# Mutating a minibinder against a Uma2 family endonuclease

The target is a Uma2 family endonuclease from an Anaerolineae bacterium.

Target sequence: MTVQQQLITAAQFWSMASLASDKQHELVKGELIEMPPPNRVNSILAAFLVYALRKHIEEAEIEGYVLGADGGYTLSEMDVRVPDVSFIFKSRLPNPADREAIIAPDIAVEVISPSETPRLVHEKTALYLQAGTSLVWNIYPEDKIVEVWTSGDSNTLRMQMLDSTHTLTGGIILPKFSVAIDLIFKQIIP

Starting binder: MITIKVRDISDNKILDIEFDGPPSEEEAREIVASFFPDPDEELEISIRDDDTEESFRVLPKDLR

Backbone model:
């Protein structure tokens, strides 16, 4: 057993991870974590949501980026996280090549695998909101539900649990965006 | 609507969560528990729905 665990900063993460091309990593409270390959269900749902968001922002003439599952965000000096899908206004990301800039997406989307514990899921949710994300969608394919998280006043969190009878909306970030949750989960019906 | 307010033993605010939707009180308690990695830190939990408000001291491991 070593005398101390070696923690790294986000700056160190980017200098090291930029040289390793074959595996996706996250930085979690300074600890380098190798991510498993995404499962196919998560990939199908993420691809649909990229399409739905891209279609909307093009039709609405909104200047923003929609990222897929390999675009990471430096959320603090010790945290780099990679949402399955994200949206960020262009005005908030003037240099998209600057990976070390501390910035959170406006919308973060996670497609939750059965192997993820609620603690791990909600730790990531809290980190996004704390870092400045306005809207987090946690999508549970097994349960066919969506959690919608926002920040309230005075460090209050707000959560809505939606099912297939509801519509997922873009909140204050994309107020005219909507997609039926039934349509989201239809993407994975065999 | 269910509102869960979490305080430490000195009445400091740790976390407030407003649930607007179908999570049952039991589901809401489980979600709140997922935010507390230290199962032995004693907390004061206040749960309010439209008609009632309850407060109690609990360890996070005892939330469901």
């Amino acid at each position: 057993m070593t005398v101390q665990q070696q923690l790294i900063t986000a700056a160190q993460f980017w200098s090291m991870a930029s040289l390793a091309s074959d595996k996706q990593h996250e930085l979690v409270k300074g600890e380098l974590i190798e991510m498993p390959p995404p499962n196919r269900v998560n990939s199908i749902l993420a691809a649909f949501l990229v399409y739905a968001l891209r279609k909307h922002i093009e039709e609405a003439e909104i200047e923003g980026y929609v990222l897929g599952a390999d675009g990471g965000y430096t959320l603090s000096e010790m945290d780099v996280r990679v949402p399955d899908v994200s949206f960020i206004f262009k005005s908030r990301l003037p240099n998209p090549a600057d990976r070390e800039a501390i910035i959170a997406p406006d919308i973060a989307v996670e497609v939750i695998s059965p192997s993820e514990t609620p603690r791990l899921v909600h730790e990531k949710t809290a980190l996004y909101l704390q870092a400045g994300t306005s809207l987090v969608w946690n999508i549970y394919p097994e349960d066919k539900i969506v959690e919608v998280w926002t920040s309230g006043d005075s460090n209050t969190l707000r959560m809505q649990m939606l099912d297939s009878t509801h519509t997922l909306t873009g909140g204050i970030i994309l107020p005219k965006f909507s997609v039926a949750i039934d349509l989201i989960f239809k993407q994975i019906i065999p | 609507m269910i509102t869960i307010k979490v305080r430490d033993i000195s009445d400091n605010k740790i976390l407030d969560i407003e649930f607007d939707g179908p999570p049952s009180e039991e589901e809401a308690r489980e979600i709140v528990a997922s935010f507390f990695p230290d199962p032995d830190e004693e907390l004061e939990i206040s749960i309010r729905d439209d008609d009632t408000e309850e407060s109690f001291r609990v360890l996070p491991k005892d939330l469901r």

All structures and binding outcomes here come from computation, and none has been measured.

## P22→Y/P23→E/I31→V

Q: What does P22→Y/P23→E/I31→V do to the starting binder?

A: Computed binding goes down sharply, and no reliable pose emerges. In the parent sequence, loop residue P23 rests on target M161, which P22 only grazes, while helix residue I31 meets target H122 and W149. Losing two rigid prolines and trimming a hydrophobic contact could each contribute.

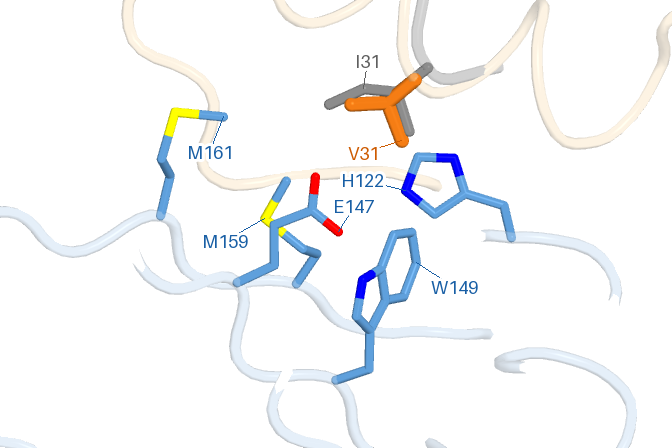
I31→V overlaid on the parent pose near target H122 and W149, with the old side chain gray, the new one orange and target residues blue. Dashes in these pictures mark polar contacts in a single prediction; the text goes by what most predictions agree on, which may be fewer bonds.

## I17→L/E18→W/F19→M

Q: How does I17→L/E18→W/F19→M in the binder's second strand fare?

A: It is predicted to weaken binding greatly. Originally, I17 touches target W149 and L157, F19 touches target M159, and E18 forms backbone hydrogen bonds to target L157 and M159. The mutant cannot be placed with confidence, so the cause is unclear.

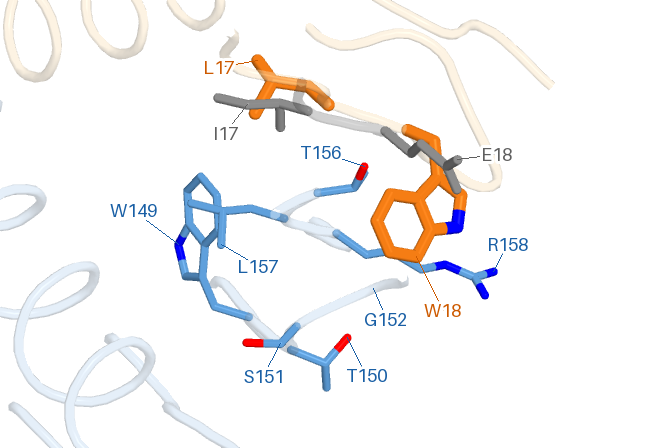
E18→W and I17→L overlaid on the parent pose near target W149, T156 and L157.

## L15→I/E18→K/P37→I

Q: What happens with L15→I/E18→K/P37→I?

A: Computed binding goes down. In the parent, the binder's L15, E18 and P37 lie against target L157, T156 and R119, respectively. Without a trustworthy mutant pose, the effects of altered shape and reversed charge cannot be separated.

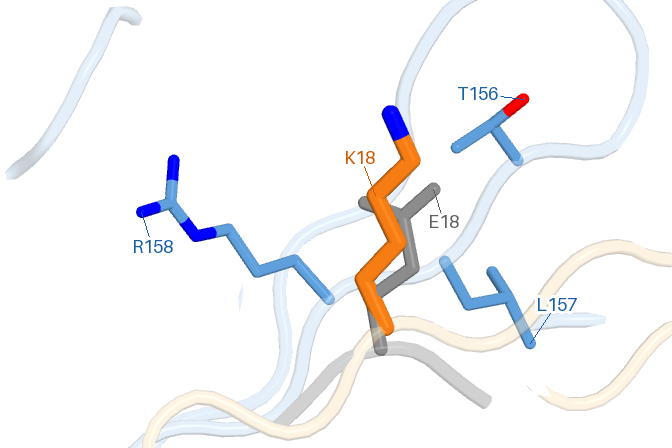
E18→K beside target T156, L157 and R158.

## D20→V/I31→L/F35→E

Q: And D20→V/I31→L/F35→E?

A: This is predicted to weaken binding, again leaving the pose uncertain. In the parent, binder D20 pairs its backbone with target M159, and helix residues I31 and F35 share target H122 and W149. F35 also covers target A126 and L157, so putting a charge on this largely greasy patch is one plausible cause.

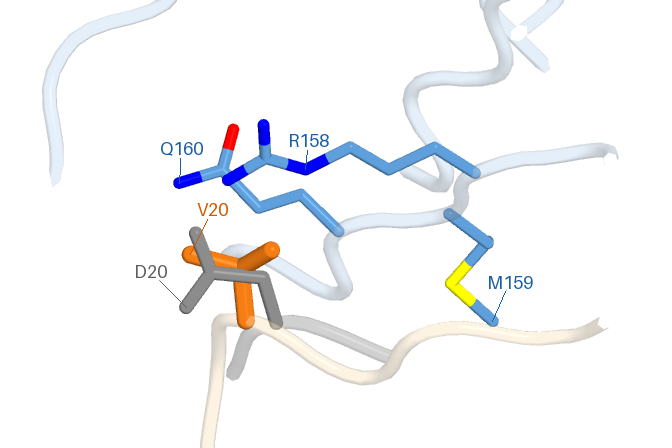
D20→V overlaid on the parent pose near target R158, M159 and Q160.

## I17→L

Q: What does I17→L do alone?

A: Computed binding goes up, and this mutant becomes the parent sequence. Binder residue 17 moves from target W149 and L157 to M159. Binder E18 gains a contact with target Q160 and a backbone hydrogen bond to M161, while binder L15 leaves target L157. The binder's strand appears to slide along the target's, perhaps because leucine, branching farther from the backbone, fits differently. The earlier triple mutant containing I17→L had masked this benefit.

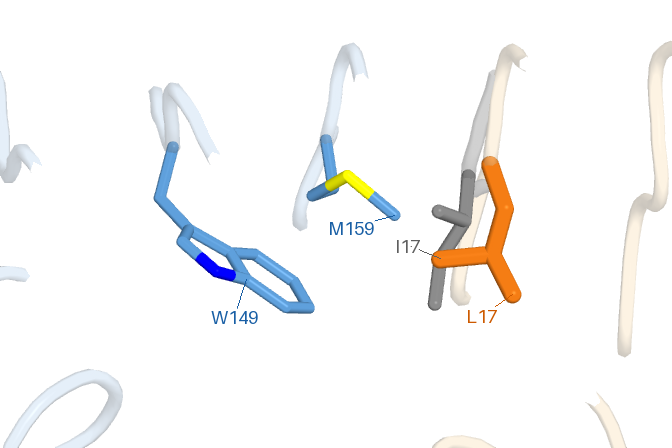
I17→L near target W149 and M159, with the old binder overlaid on the new pose.

## D20→L/D38→N/D50→K

Q: What comes of replacing three aspartates with D20→L/D38→N/D50→K?

A: Computed binding goes up substantially, and all three mutations join the parent sequence. Binder residue 20 trades a hydrogen bond to target H166 for packing against M161, L162 and D163. Binder L15 and L17 regain target L157 and W149, respectively, though binder S34 loses its hydrogen bond to target H122 and binder F35 loses contact with it.

Leucine plausibly suits the nonpolar M161 and L162 better than aspartate does. Binder positions 38 and 50 make no lasting target contact, but the overall charge changes too, so no single mutation can be credited.

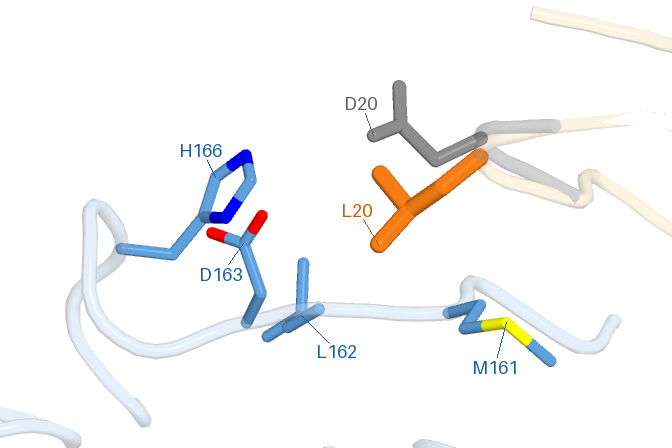
D20→L near target M161, L162, D163 and H166, with the old binder overlaid on the new pose.

## G21→P/E30→Q/S55→T

Q: Does G21→P/E30→Q/S55→T shift the prediction?

A: Computed binding holds about steady, so the parent stays. The binder's new P21 reaches target L162 and D163, but its L20 loses packing on target M161 and D163. Binder residue 30 gives up a hydrogen bond to the backbone of target R119 and touches P118 instead, while residue 55 remains off the interface. Gains and losses may cancel.

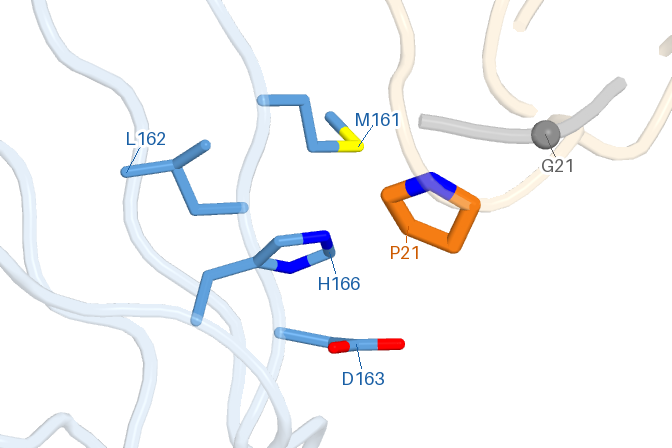
G21→P near target L162 and D163, with the old binder overlaid on the new pose.

## K13→F

Q: What about an aromatic ring in the second strand, K13→F?

A: Predicted binding is essentially unchanged, and the mutation is not kept. Binder F13 retains lysine's contact with target N155 and adds L157, but binder L15 loses L157. One hydrophobic contact seems simply to replace another.

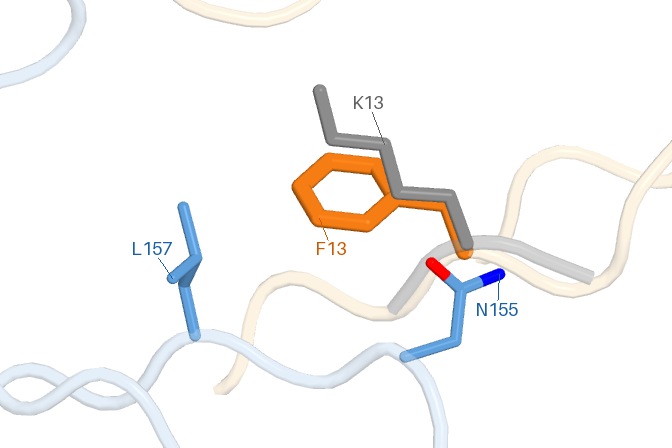
K13→F beside target N155 and L157.

## K13→F/I14→T/E26→K

Q: How does the combination K13→F/I14→T/E26→K compare with the parent?

A: It is predicted to weaken binding. Binder F13 again adds target L157, T14 preserves isoleucine's contacts with target N155, T156 and L157, and residue 26 makes no steady contact. Elsewhere, binder L20 loses target L162 and binder F35 loses target T125. Since K13→F alone is neutral, the added mutations are implicated, but their own contacts do not explain the decline.

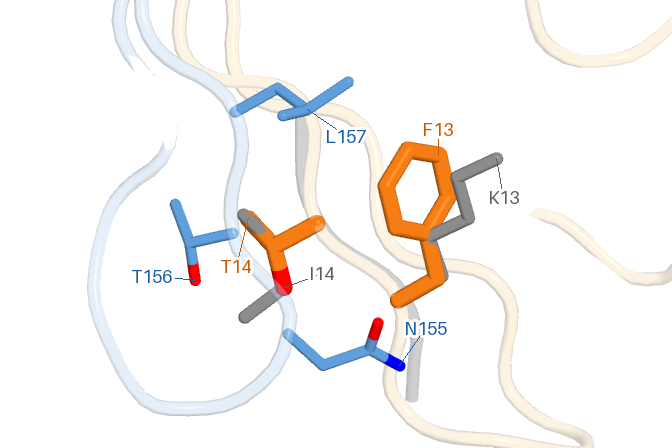
I14→T and K13→F beside target N155, T156 and L157.

## P37→T

Q: Does the loop mutation P37→T matter?

A: Computed binding barely moves, and proline stays. In the current pose, neither side chain at binder position 37 consistently reaches the target, which probably explains the tolerance.

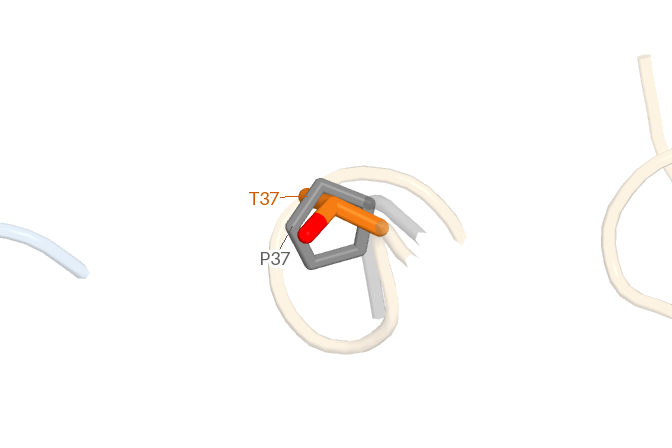
P37→T, with no target residue near enough to draw.

## L15→M/F19→I/I31→V

Q: What follows from the hydrophobic swaps L15→M/F19→I/I31→V?

A: Computed binding goes down steeply. Binder L15 sits against target W149 and L157, whereas methionine only brushes L157. Binder F19 covers target M159 and M161, whereas isoleucine scarcely reaches M159. Binder V31 keeps target H122 and W149 and adds M159, so the two strand mutations are the likelier causes. Shape seems to matter as well as greasiness.

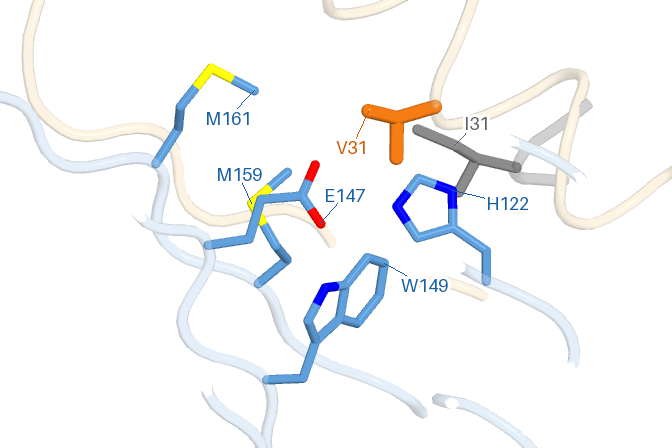
I31→V among target H122, W149 and M159.

## I14→Y/D16→M/F35→E

Q: Where does I14→Y/D16→M/F35→E lead?

A: A large drop in binding is predicted, with no dependable pose. In the parent, binder I14 and D16 pair their backbones with the target strand, and binder F35 nestles among target T125, A126, L129, W149 and L157. Burying glutamate there is probably costly, although neither mutant carrying F35→E isolates it.

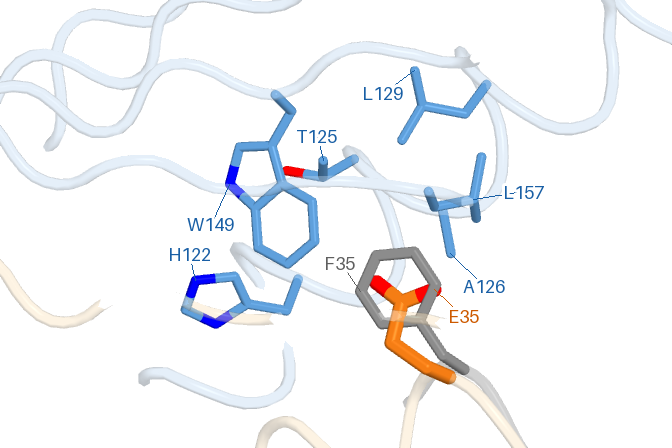
F35→E overlaid on the parent pose near target A126, L129, W149 and L157.

## L17→V

Q: What is the effect of L17→V?

A: This single mutation is predicted to weaken binding severely. Binder residue 17 keeps target M159 but loses W149, and neighboring binder residues L15 and F19 lose target L157 and M159, respectively. Valine is shorter than leucine and, like the original isoleucine, branches next to the backbone. Leucine's reach and shape together seem to suit this spot.

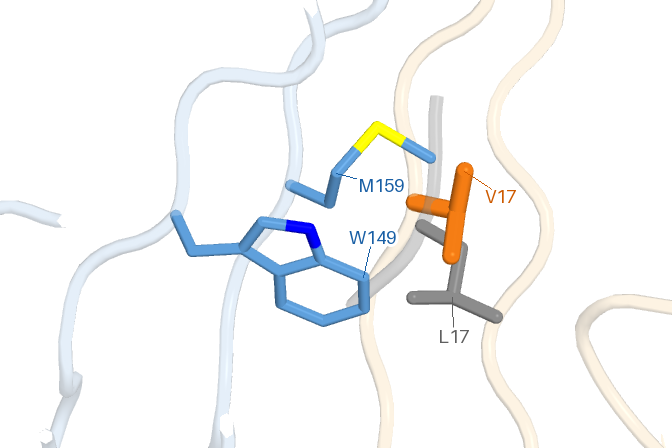
L17→V beside target W149 and M159.

## F19→A

Q: How does the binder respond to F19→A?

A: Computed binding goes far down. Phenylalanine spans target M159 and M161, while alanine hardly reaches M161. The binder's helix also loses contacts, S34 with target E123 and F35 with target L129. The ring probably provides a broad surface for the two flexible methionines to settle against.

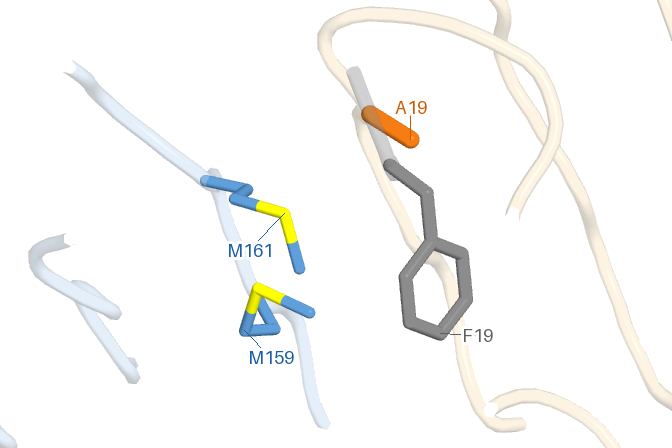
F19→A beside target M159 and M161.

## I2→V

Q: What about I2→V in the binder's first strand?

A: Predicted binding stays about level, and the parent is retained. Neither side chain has a lasting target contact. Binder L20 loses target L162, apparently at little cost.

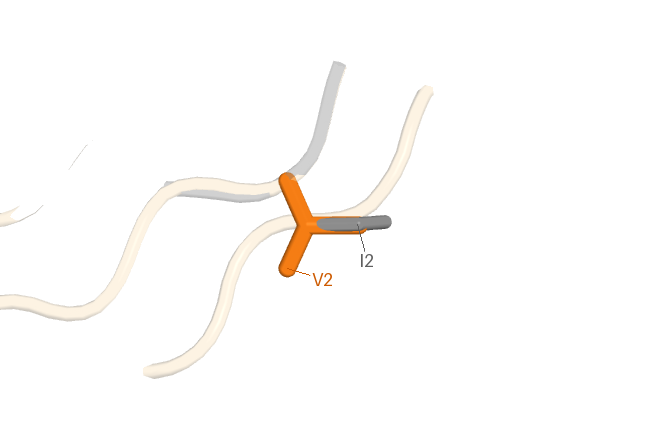
I2→V, with no target residue in drawing range.

## I14→S/F19→L/L20→T

Q: What results from I14→S/F19→L/L20→T?

A: Computed binding goes down by a wide margin. Binder S14 keeps its backbone pairing and hydrogen-bonds to target T156 instead of packing against it. Binder L19 holds target M161 but loses M159, T20 only skims target M161, L162 and H166, and binder L17 loses target W149. The new hydrogen bond seems unable to offset so much lost packing.

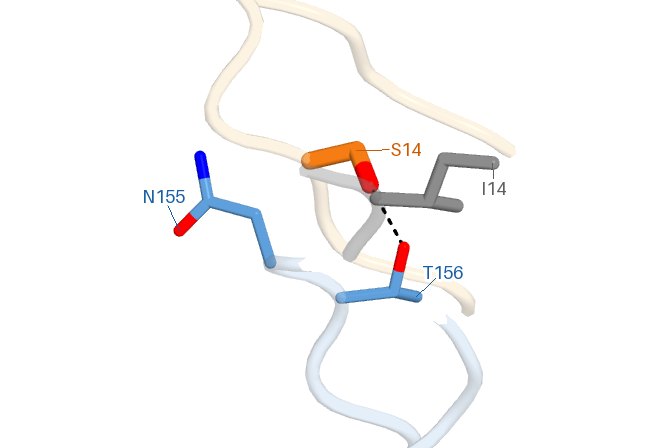
I14→S beside target N155 and T156.

## The final design

The best design carries I17→L/D20→L/D38→N/D50→K. It is predicted to bind far more strongly than the starting binder, with a confidently modelled interface.

Final binder: MITIKVRDISDNKILDLEFLGPPSEEEAREIVASFFPNPDEELEISIRDKDTEESFRVLPKDLR

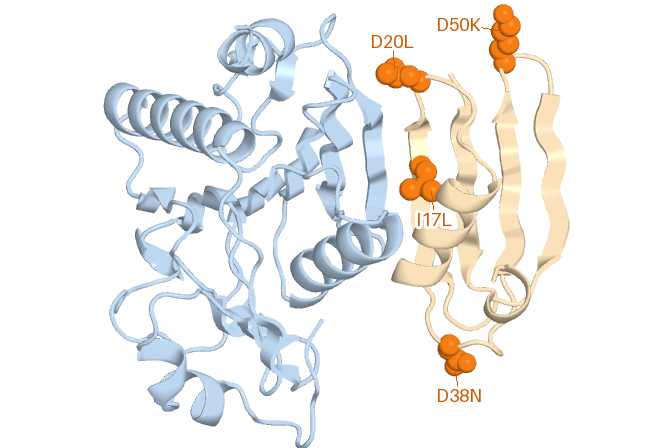
The final complex, with the target pale blue, the binder pale orange and the mutated side chains as orange spheres.

## What this target wants

The predictions favor a binder strand that pairs with the target's, using the backbones of binder residues 14, 16 and 18 to hydrogen-bond with target N155, L157, M159 and M161. Alongside, they favor leucine at binder position 17 for target W149 and M159, and phenylalanine at 19 for target M159 and M161. Both are supported by single mutations.

Evidence from combined mutations also favors binder L15 against target W149 and L157, and binder L20 against target M161 and L162. The binder's helix completes the hydrophobic surface, with I31 on target H122 and W149, and F35 in the patch around target A126 and L129.

The predictions argue against shrinking binder positions 17 or 19, branching next to the backbone at 17 and, less certainly, placing a charge at 35 or a small polar residue at 20. Extra contacts, as at binder positions 13 and 21, bring no computed gain when they come at a neighbor's expense.